# A nanobody interface on the UPF0102 protein SAMN05192585_1197

A binder for this site has to cover hydrocarbon surface that is interspersed with charged and polar groups. On the UPF0102 protein SAMN05192585_1197, from Eubacteriales, leucines share a helix with lysine and glutamine, while nearby loops and a strand add aromatic rings and backbone groups. Burying the nonpolar parts is generally favorable, but stripping water from the polar parts carries a cost.

Target sequence: MRETGNKGEGYAAEYLKNNGYNTLARNYSSRYGEVDIIASKDEFIVFVEVKTRNSRCAYSPREAVDIAKMRKITKTALCYLQEHPSTLQPRFDVIEIVTKANEPFSVLSCDHIINAFDSVL

Starting nanobody: QVQLVESGGGLVQAGGSLRLSCAASRRTSEKYTMAWFRQAPGKEREFVAKIIALLDSTTYGDSVKGRFTISRDNAEYLVYLQMDSLKPEDTAVYYCAARNVFNTIDTAESAKYWGQGTQVTVSS

In silico complex, binder last:
Amino acid sequence: MRETGNKGEGYAAEYLKNNGYNTLARNYSSRYGEVDIIASKDEFIVFVEVKTRNSRCAYSPREAVDIAKMRKITKTALCYLQEHPSTLQPRFDVIEIVTKANEPFSVLSCDHIINAFDSVL
Amino acid sequence: QVQLVESGGGLVQAGGSLRLSCAASRRTSEKYTMAWFRQAPGKEREFVAKIIALLDSTTYGDSVKGRFTISRDNAEYLVYLQMDSLKPEDTAVYYCAARNVFNTIDTAESAKYWGQGTQVTVSS
């Protein structure tokens, strides 16, 4: 689980770099929670949650970012911005990665959901 | 848009206490960092204190740390500045200020919304 999640996060970070994002931080932690990737592009500073699942979970409920998680991500983003002031517009994204079941890490899809949620304030 | 109105200023003897209030036209708890600044005659506006309700975070300027306390009411329309152990050098016009919580408010240039100010005079 942690090894698959780490590889998914690494894949997402590379995907963002290849799409013109500048990585500002990875695995940024606060006492409220974590943000997997913090990146910038154009006028945005983007706080990214990476979700990795395998294709074998065809009838598992799709895991959503619930309001409690959104609030934790929002609070952690505020902590980052207090330490690293920015004039860029905050944005909250999700990257969903689906991997092939029962295989070494192999990506079937990578879906970048821009503006996946508004800040929970 | 938020409108801010300060009250509670006045004349007080050194060593005394005073509590300032800032009334906001909107709830301030999770959308704004709320702050107090002050301006003595002939000086620039100086940061005094700020509160970020979402983070349960308060920050103070070095000259007031340990003597002043920023707080807010449960209804989230009032911000207070409790000023204890007042000194003549605390004499100033005190301003309530606000900015969107995603931005810092550490200098007068960083504040977006301002009140009209309330005078505090500390006599020796």

Numbering runs sequentially along each chain and follows no antibody scheme. All structures and changes in binding described here are computational predictions, unconfirmed by measurement.

In the starting model, the binder's Leu54 and Leu55 (CDR2) and Val101 and Phe102 (CDR3) gather around the target's Leu78. Binder Lys50 and Ile52 meet target Gln82, and binder Glu30 (CDR1) forms a salt bridge with target Arg71. Each step applies one or two swaps to the incumbent, the best design so far, and is judged against it.

## CDR2 and the helix face

Step 1 combines L55G with N103D, and the design ranks lower. In the incumbent, binder Leu55 lies against target Tyr32, Lys75, Leu78 and Cys79 and makes backbone hydrogen bonds with target Arg31 and Tyr32, whereas binder Asn103 only grazes target Ser86. The variant cannot be docked reliably. Removing the leucine side chain is a plausible cause, though the new charge at 103 may contribute.

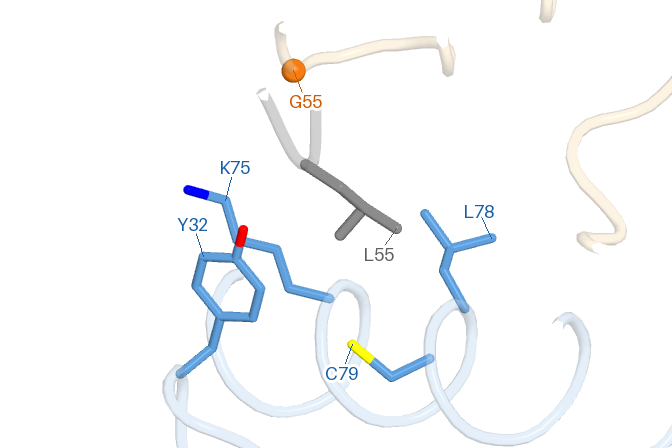
L55G is laid onto the earlier design's pose near target Tyr32, Lys75, Leu78 and Cys79, with the old side chain gray, the new residue orange and the target's residues blue. Here and below, any dashes link polar atoms that lie close in one sampled model; the text goes by what most predictions agree on, which may be fewer bonds.

In step 2, L54D and L55F together lower the predicted affinity. Binder Leu54 normally rests on target Lys75, Leu78 and Leu121, a largely hydrocarbon surface that would poorly accommodate a carboxylate, and phenylalanine asks for more room at 55. With no dependable model of the complex, these explanations remain conjecture.

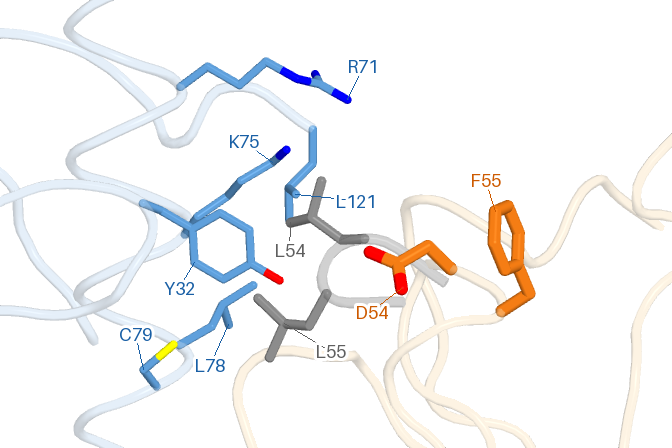
L54D and L55F are laid onto the earlier design's pose beside target Tyr32, Lys75, Leu78 and Leu121.

Step 3 tests L54W alone, which is predicted to be deleterious. The binding geometry again becomes uncertain. Since tryptophan is also hydrophobic, the space between target Lys75 and Leu121 appears to select for shape as well.

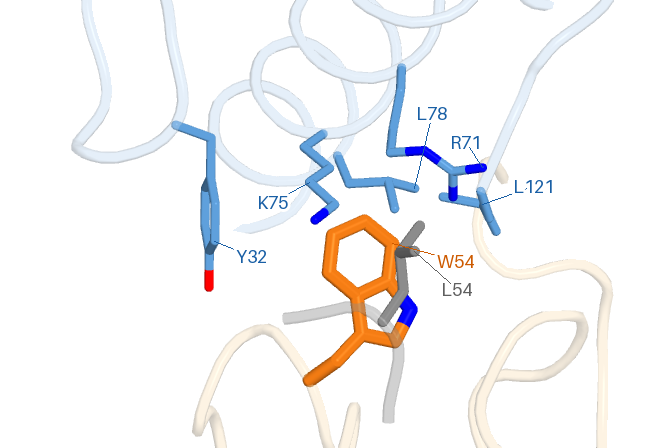
L54W is shown with target Arg71, Lys75, Leu78 and Leu121.

Step 4 pairs I52Q with T104I and ranks lower. The original binder residues touch target Gln82 and Pro85, respectively. The variant has no well-defined placement, and the loss cannot be assigned to either swap. The starting design remains the incumbent.

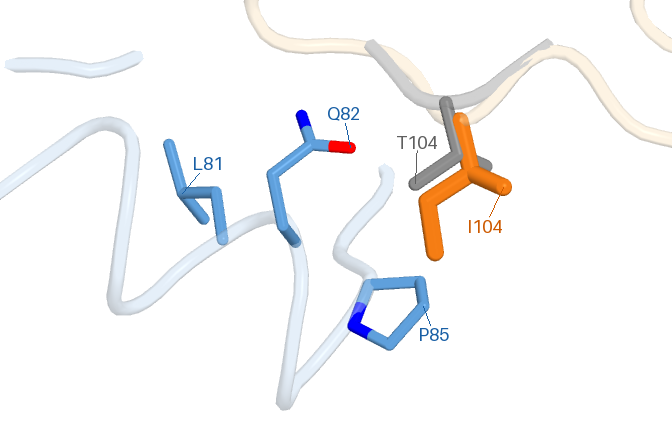
T104I is laid onto the earlier design's pose near target Leu81, Gln82 and Pro85.

## The CDR3 and CDR1 edges

Step 5 introduces K31R and N103Y, and the modelled interface improves greatly. Where binder Asn103 merely brushed target Ser86, Tyr103 lies against target Thr87 and hydrogen-bonds to the backbone of Leu88. Tyrosine offers both a broad ring and a hydroxyl, which suits a loop with accessible peptide groups. Binder residue 31 makes no persistent contact as either lysine or arginine, so the tyrosine is the likelier source of the gain, although it is not tested alone. Both swaps are carried forward.

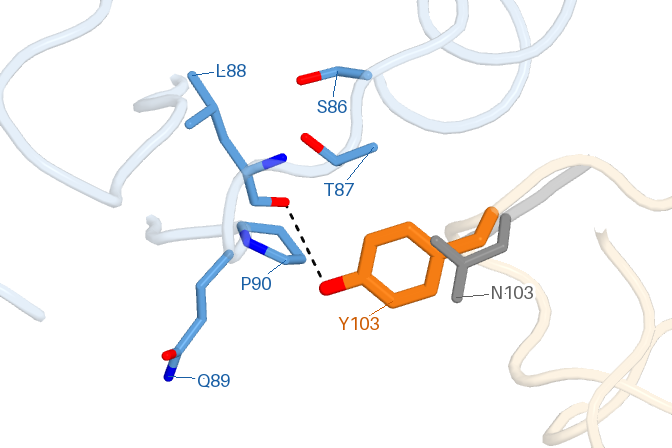
N103Y is shown beside the target segment from Ser86 to Pro90.

With E30N in step 6, predicted affinity is higher. The binder gives up its salt bridge to target Arg71, but Asn30 contacts Leu121, the target's terminal residue, and hydrogen-bonds to its backbone. Binder Val101 now reaches Leu121 too. An exposed salt bridge is often worth little, and a short neutral amide may let the loops settle closer to the chain end. This design becomes the incumbent.

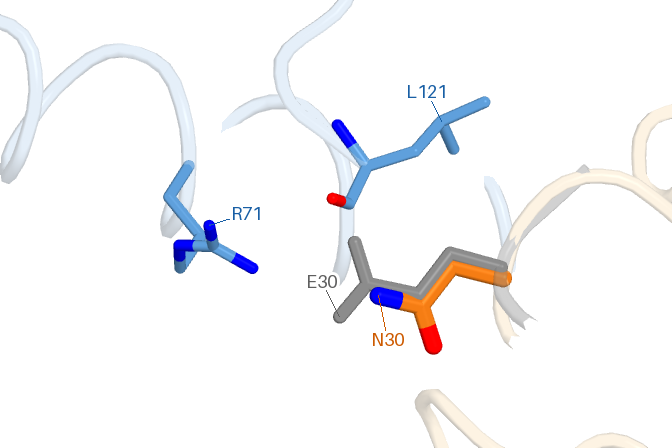
E30N is shown with target Arg71 and Leu121.

## The CDR2 tip and neighboring CDR3 positions

Step 7 makes the single swap L55W, and the design ranks far lower. No credible arrangement of the complex emerges. The indole is probably too large for the niche that binder Leu55 occupies between target Tyr32 and the helix, and displacing the loop would also endanger its backbone hydrogen bonds.

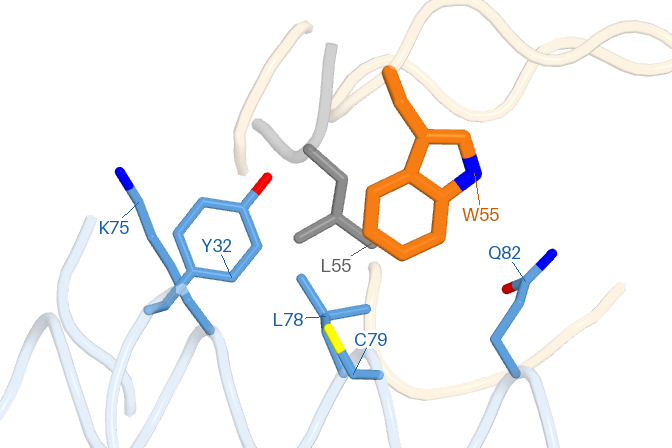
L55W is shown among target Tyr32, Lys75, Leu78, Cys79 and Gln82.

D56L, in step 8, is predicted to be deleterious. Binder Asp56 has no lasting contact with the target, and leucine only skims target Arg31 and Tyr32. The contacts do not explain the decline, though aspartate may help shape the CDR2 turn or complement the nearby arginine's charge from a distance.

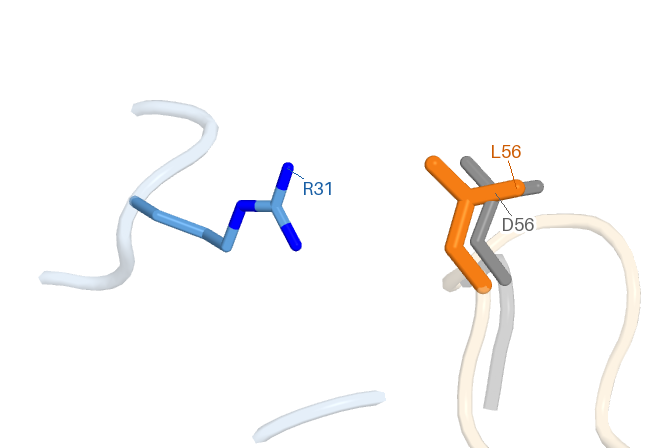
D56L is shown near target Arg31.

Step 9 brings L54F and T104Y, and the modelled interface deteriorates sharply. Binder Leu54, which in this incumbent touches target Lys75 and Leu121, gives way to a ring that also reaches Arg71, Thr74 and Leu78. Binder Tyr104 keeps threonine's contact with target Pro85 but loses the one with Gln82. Either ring could be responsible, and the wider reach at 54 evidently does not ensure a better fit.

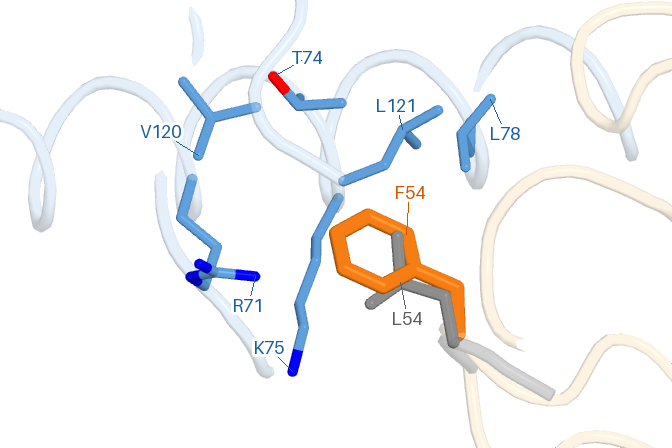
L54F is shown with target Arg71, Thr74, Lys75, Leu78 and Leu121.

In step 10, L54I with V101N gives a much lower predicted affinity. Binder Ile54 retains target Lys75 and Asn101 retains target Leu78, but both lose Leu121. The unchanged binder residues Leu55 and Phe102 also part from target Lys75 and Leu121, respectively. Moving a branch point and putting an amide among leucines seem, in combination, to loosen the whole cluster.

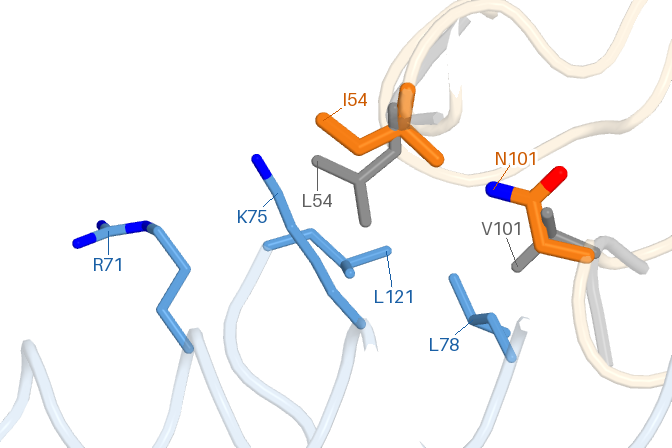
L54I and V101N are shown with target Arg71, Lys75, Leu78 and Leu121.

## The hydrophobic patch and its rim

Step 11 combines L55V and F102L, which rank far below the incumbent. Binder Phe102 ordinarily fills a hollow lined by target Leu78, Leu81, Pro90, Phe92, Ser119 and Leu121. Both replacements are smaller and might leave gaps, but the variant's position on the target is too uncertain to confirm this.

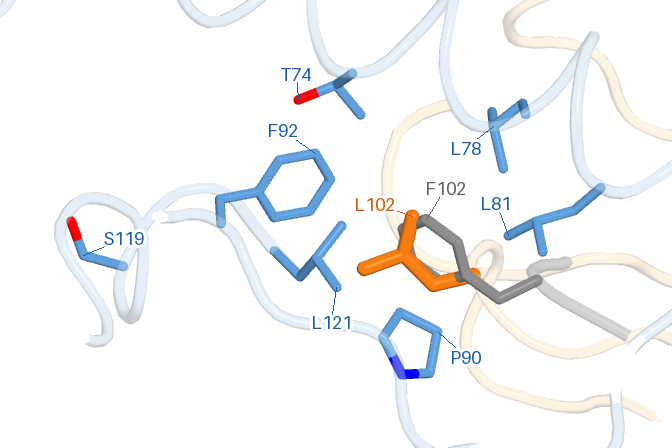
F102L is shown among target Leu78, Leu81, Pro90, Phe92, Ser119 and Leu121.

The swaps of step 12, R31M and F102M, are together predicted to be strongly deleterious. Binder Met31 makes fuller contact with target Leu121 than arginine does, but Met102 loses target Leu81 and Leu121. Farther along CDR3, Tyr103 leaves target Thr87 and Thr104 leaves target Gln82. This suggests that the rigid phenyl ring both fills the hollow and positions the residues after it, although the swap at 31 may share the blame.

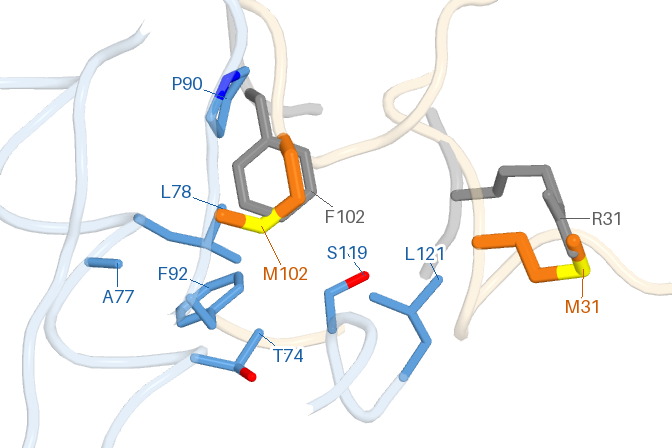
F102M and R31M are shown with target Leu78, Pro90, Phe92, Ser119 and Leu121.

Step 13 tries K50R, and the design ranks lower. Binder Lys50, hydrogen-bonded to target Gln82 at the start, touches it only lightly in this incumbent, and arginine makes no sustained contact. So small a difference hardly accounts for the result. The bulkier guanidinium may fit less well among the binder's own loops.

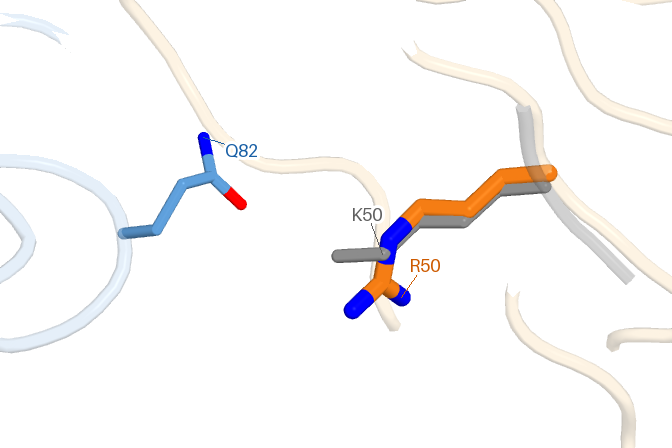
K50R is shown near target Gln82.

In step 14, T104V and K112E raise the predicted affinity. Binder Val104 meets target Gln82 and Pro85 just as threonine does, with a methyl replacing the hydroxyl, which may be cheaper to bury against a proline ring. Binder residue 112 stays clear of the target before and after, so any effect of its charge reversal would be indirect. The contributions cannot be separated, and both swaps enter the incumbent.

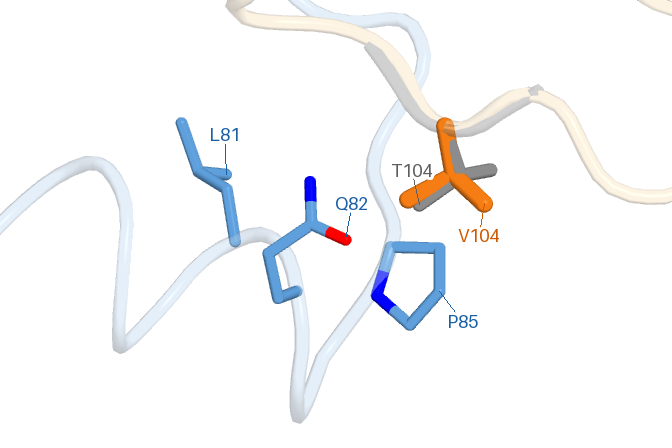
T104V is shown with target Leu81, Gln82 and Pro85.

## The loops around Leu78 and the target's terminus

Step 15 introduces L55I, which is predicted to be roughly neutral. Binder Ile55 preserves the contacts with target Tyr32, Lys75, Leu78 and Cys79 and the backbone hydrogen bond with Tyr32, losing only the bond with target Arg31. The niche apparently accepts either branching pattern at this volume. The incumbent keeps its leucine.

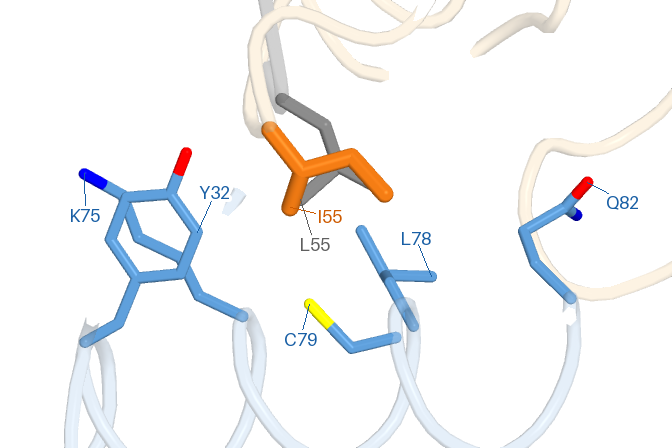
L55I is shown among target Tyr32, Lys75, Leu78, Cys79 and Gln82.

With N30Y and R31Y in step 16, the modelled interface deteriorates markedly. Binder Tyr30 still touches target Leu121, as Asn30 does, while Tyr31 loses arginine's glancing contact with it. Binder Leu54 also separates from target Lys75, and Val101 from target Leu121. The added bulk in CDR1 may push the adjacent loops out of place.

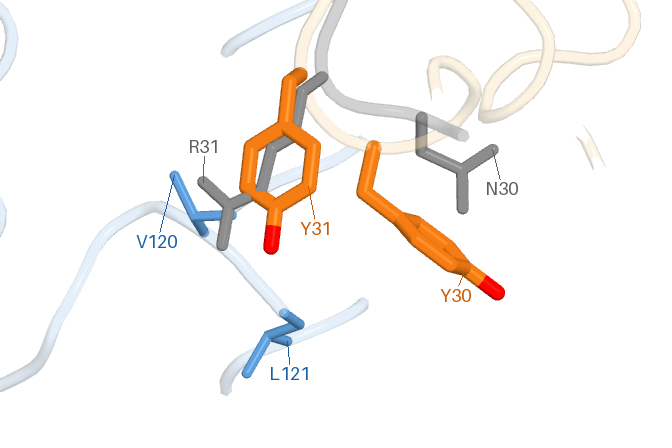
N30Y and R31Y are shown beside target Val120 and Leu121.

Step 17 joins L55F to V101L, and predicted affinity is far lower. Binder Phe55 keeps target Tyr32, Leu78 and Cys79 but loses Lys75 and the backbone hydrogen bonds. Binder Leu101 stays on target Leu78 and gains a backbone hydrogen bond with Gln82, yet leaves Leu121. Binder Leu54 and Phe102 also lose target Lys75 and Leu121, respectively. Enlarging both side chains probably overcrowds the helix face.

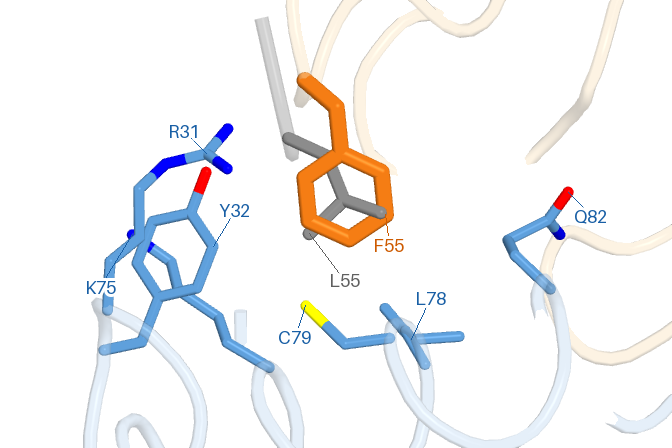
L55F is shown with target Arg31, Tyr32, Lys75, Leu78 and Cys79.

Step 18 combines K50R with F102L and ranks much lower. The complex cannot be modelled with any assurance. Because K50R alone causes a smaller decline, albeit in an earlier incumbent, the comparison suggests an additional cost from removing the binder's ring from the hollow beside target Phe92.

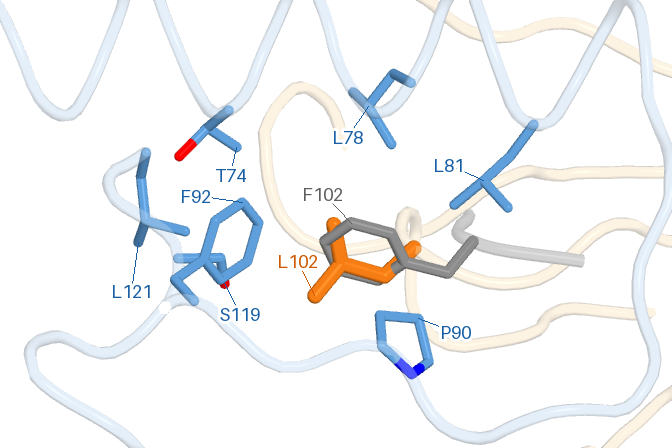
F102L is shown with target Leu78, Leu81, Pro90, Phe92, Ser119 and Leu121.

## What the site asks of a binder

The best design is that of step 14, carrying E30N, K31R, N103Y, T104V and K112E. It ranks far above the starting nanobody, and its interface is predicted with confidence.

Final sequence: QVQLVESGGGLVQAGGSLRLSCAASRRTSNRYTMAWFRQAPGKEREFVAKIIALLDSTTYGDSVKGRFTISRDNAEYLVYLQMDSLKPEDTAVYYCAARNVFYVIDTAESAEYWGQGTQVTVSS

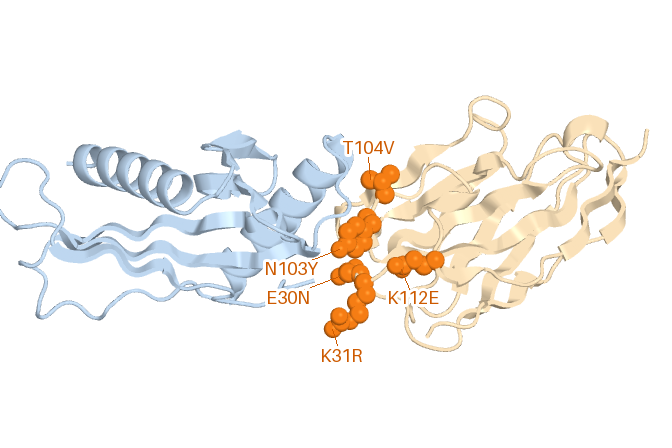
The whole final complex is shown with the target pale blue, the binder pale orange and the side chains that differ from the start as orange spheres.

The predictions favor a closely fitted hydrophobic core around the target's Leu78 and Leu121. On the binder, this means leucine at 54, leucine or isoleucine at 55 with its backbone bonded to the loop at target Tyr32, valine at 101, and phenylalanine at 102 reaching toward target Pro90 and Phe92. The evidence for 101 and 102 comes from paired swaps.

At the rim, the models favor tyrosine at binder position 103, where it meets target Thr87 and the Leu88 backbone, and a compact side chain such as valine at 104 against target Gln82 and Pro85, though neither is tested alone. Asparagine at 30 is preferred to glutamate, even without its hydrogen bond appearing in the final model. Binder Lys50, Ile52 and Asp56 are best left as they are.

The predictions argue against aromatic bulk at binder positions 54 and 55 or in CDR1, polar replacements within the core, and smaller or more flexible side chains at 102. On this target they reward side chains that fit the available space while leaving their neighbors' contacts intact.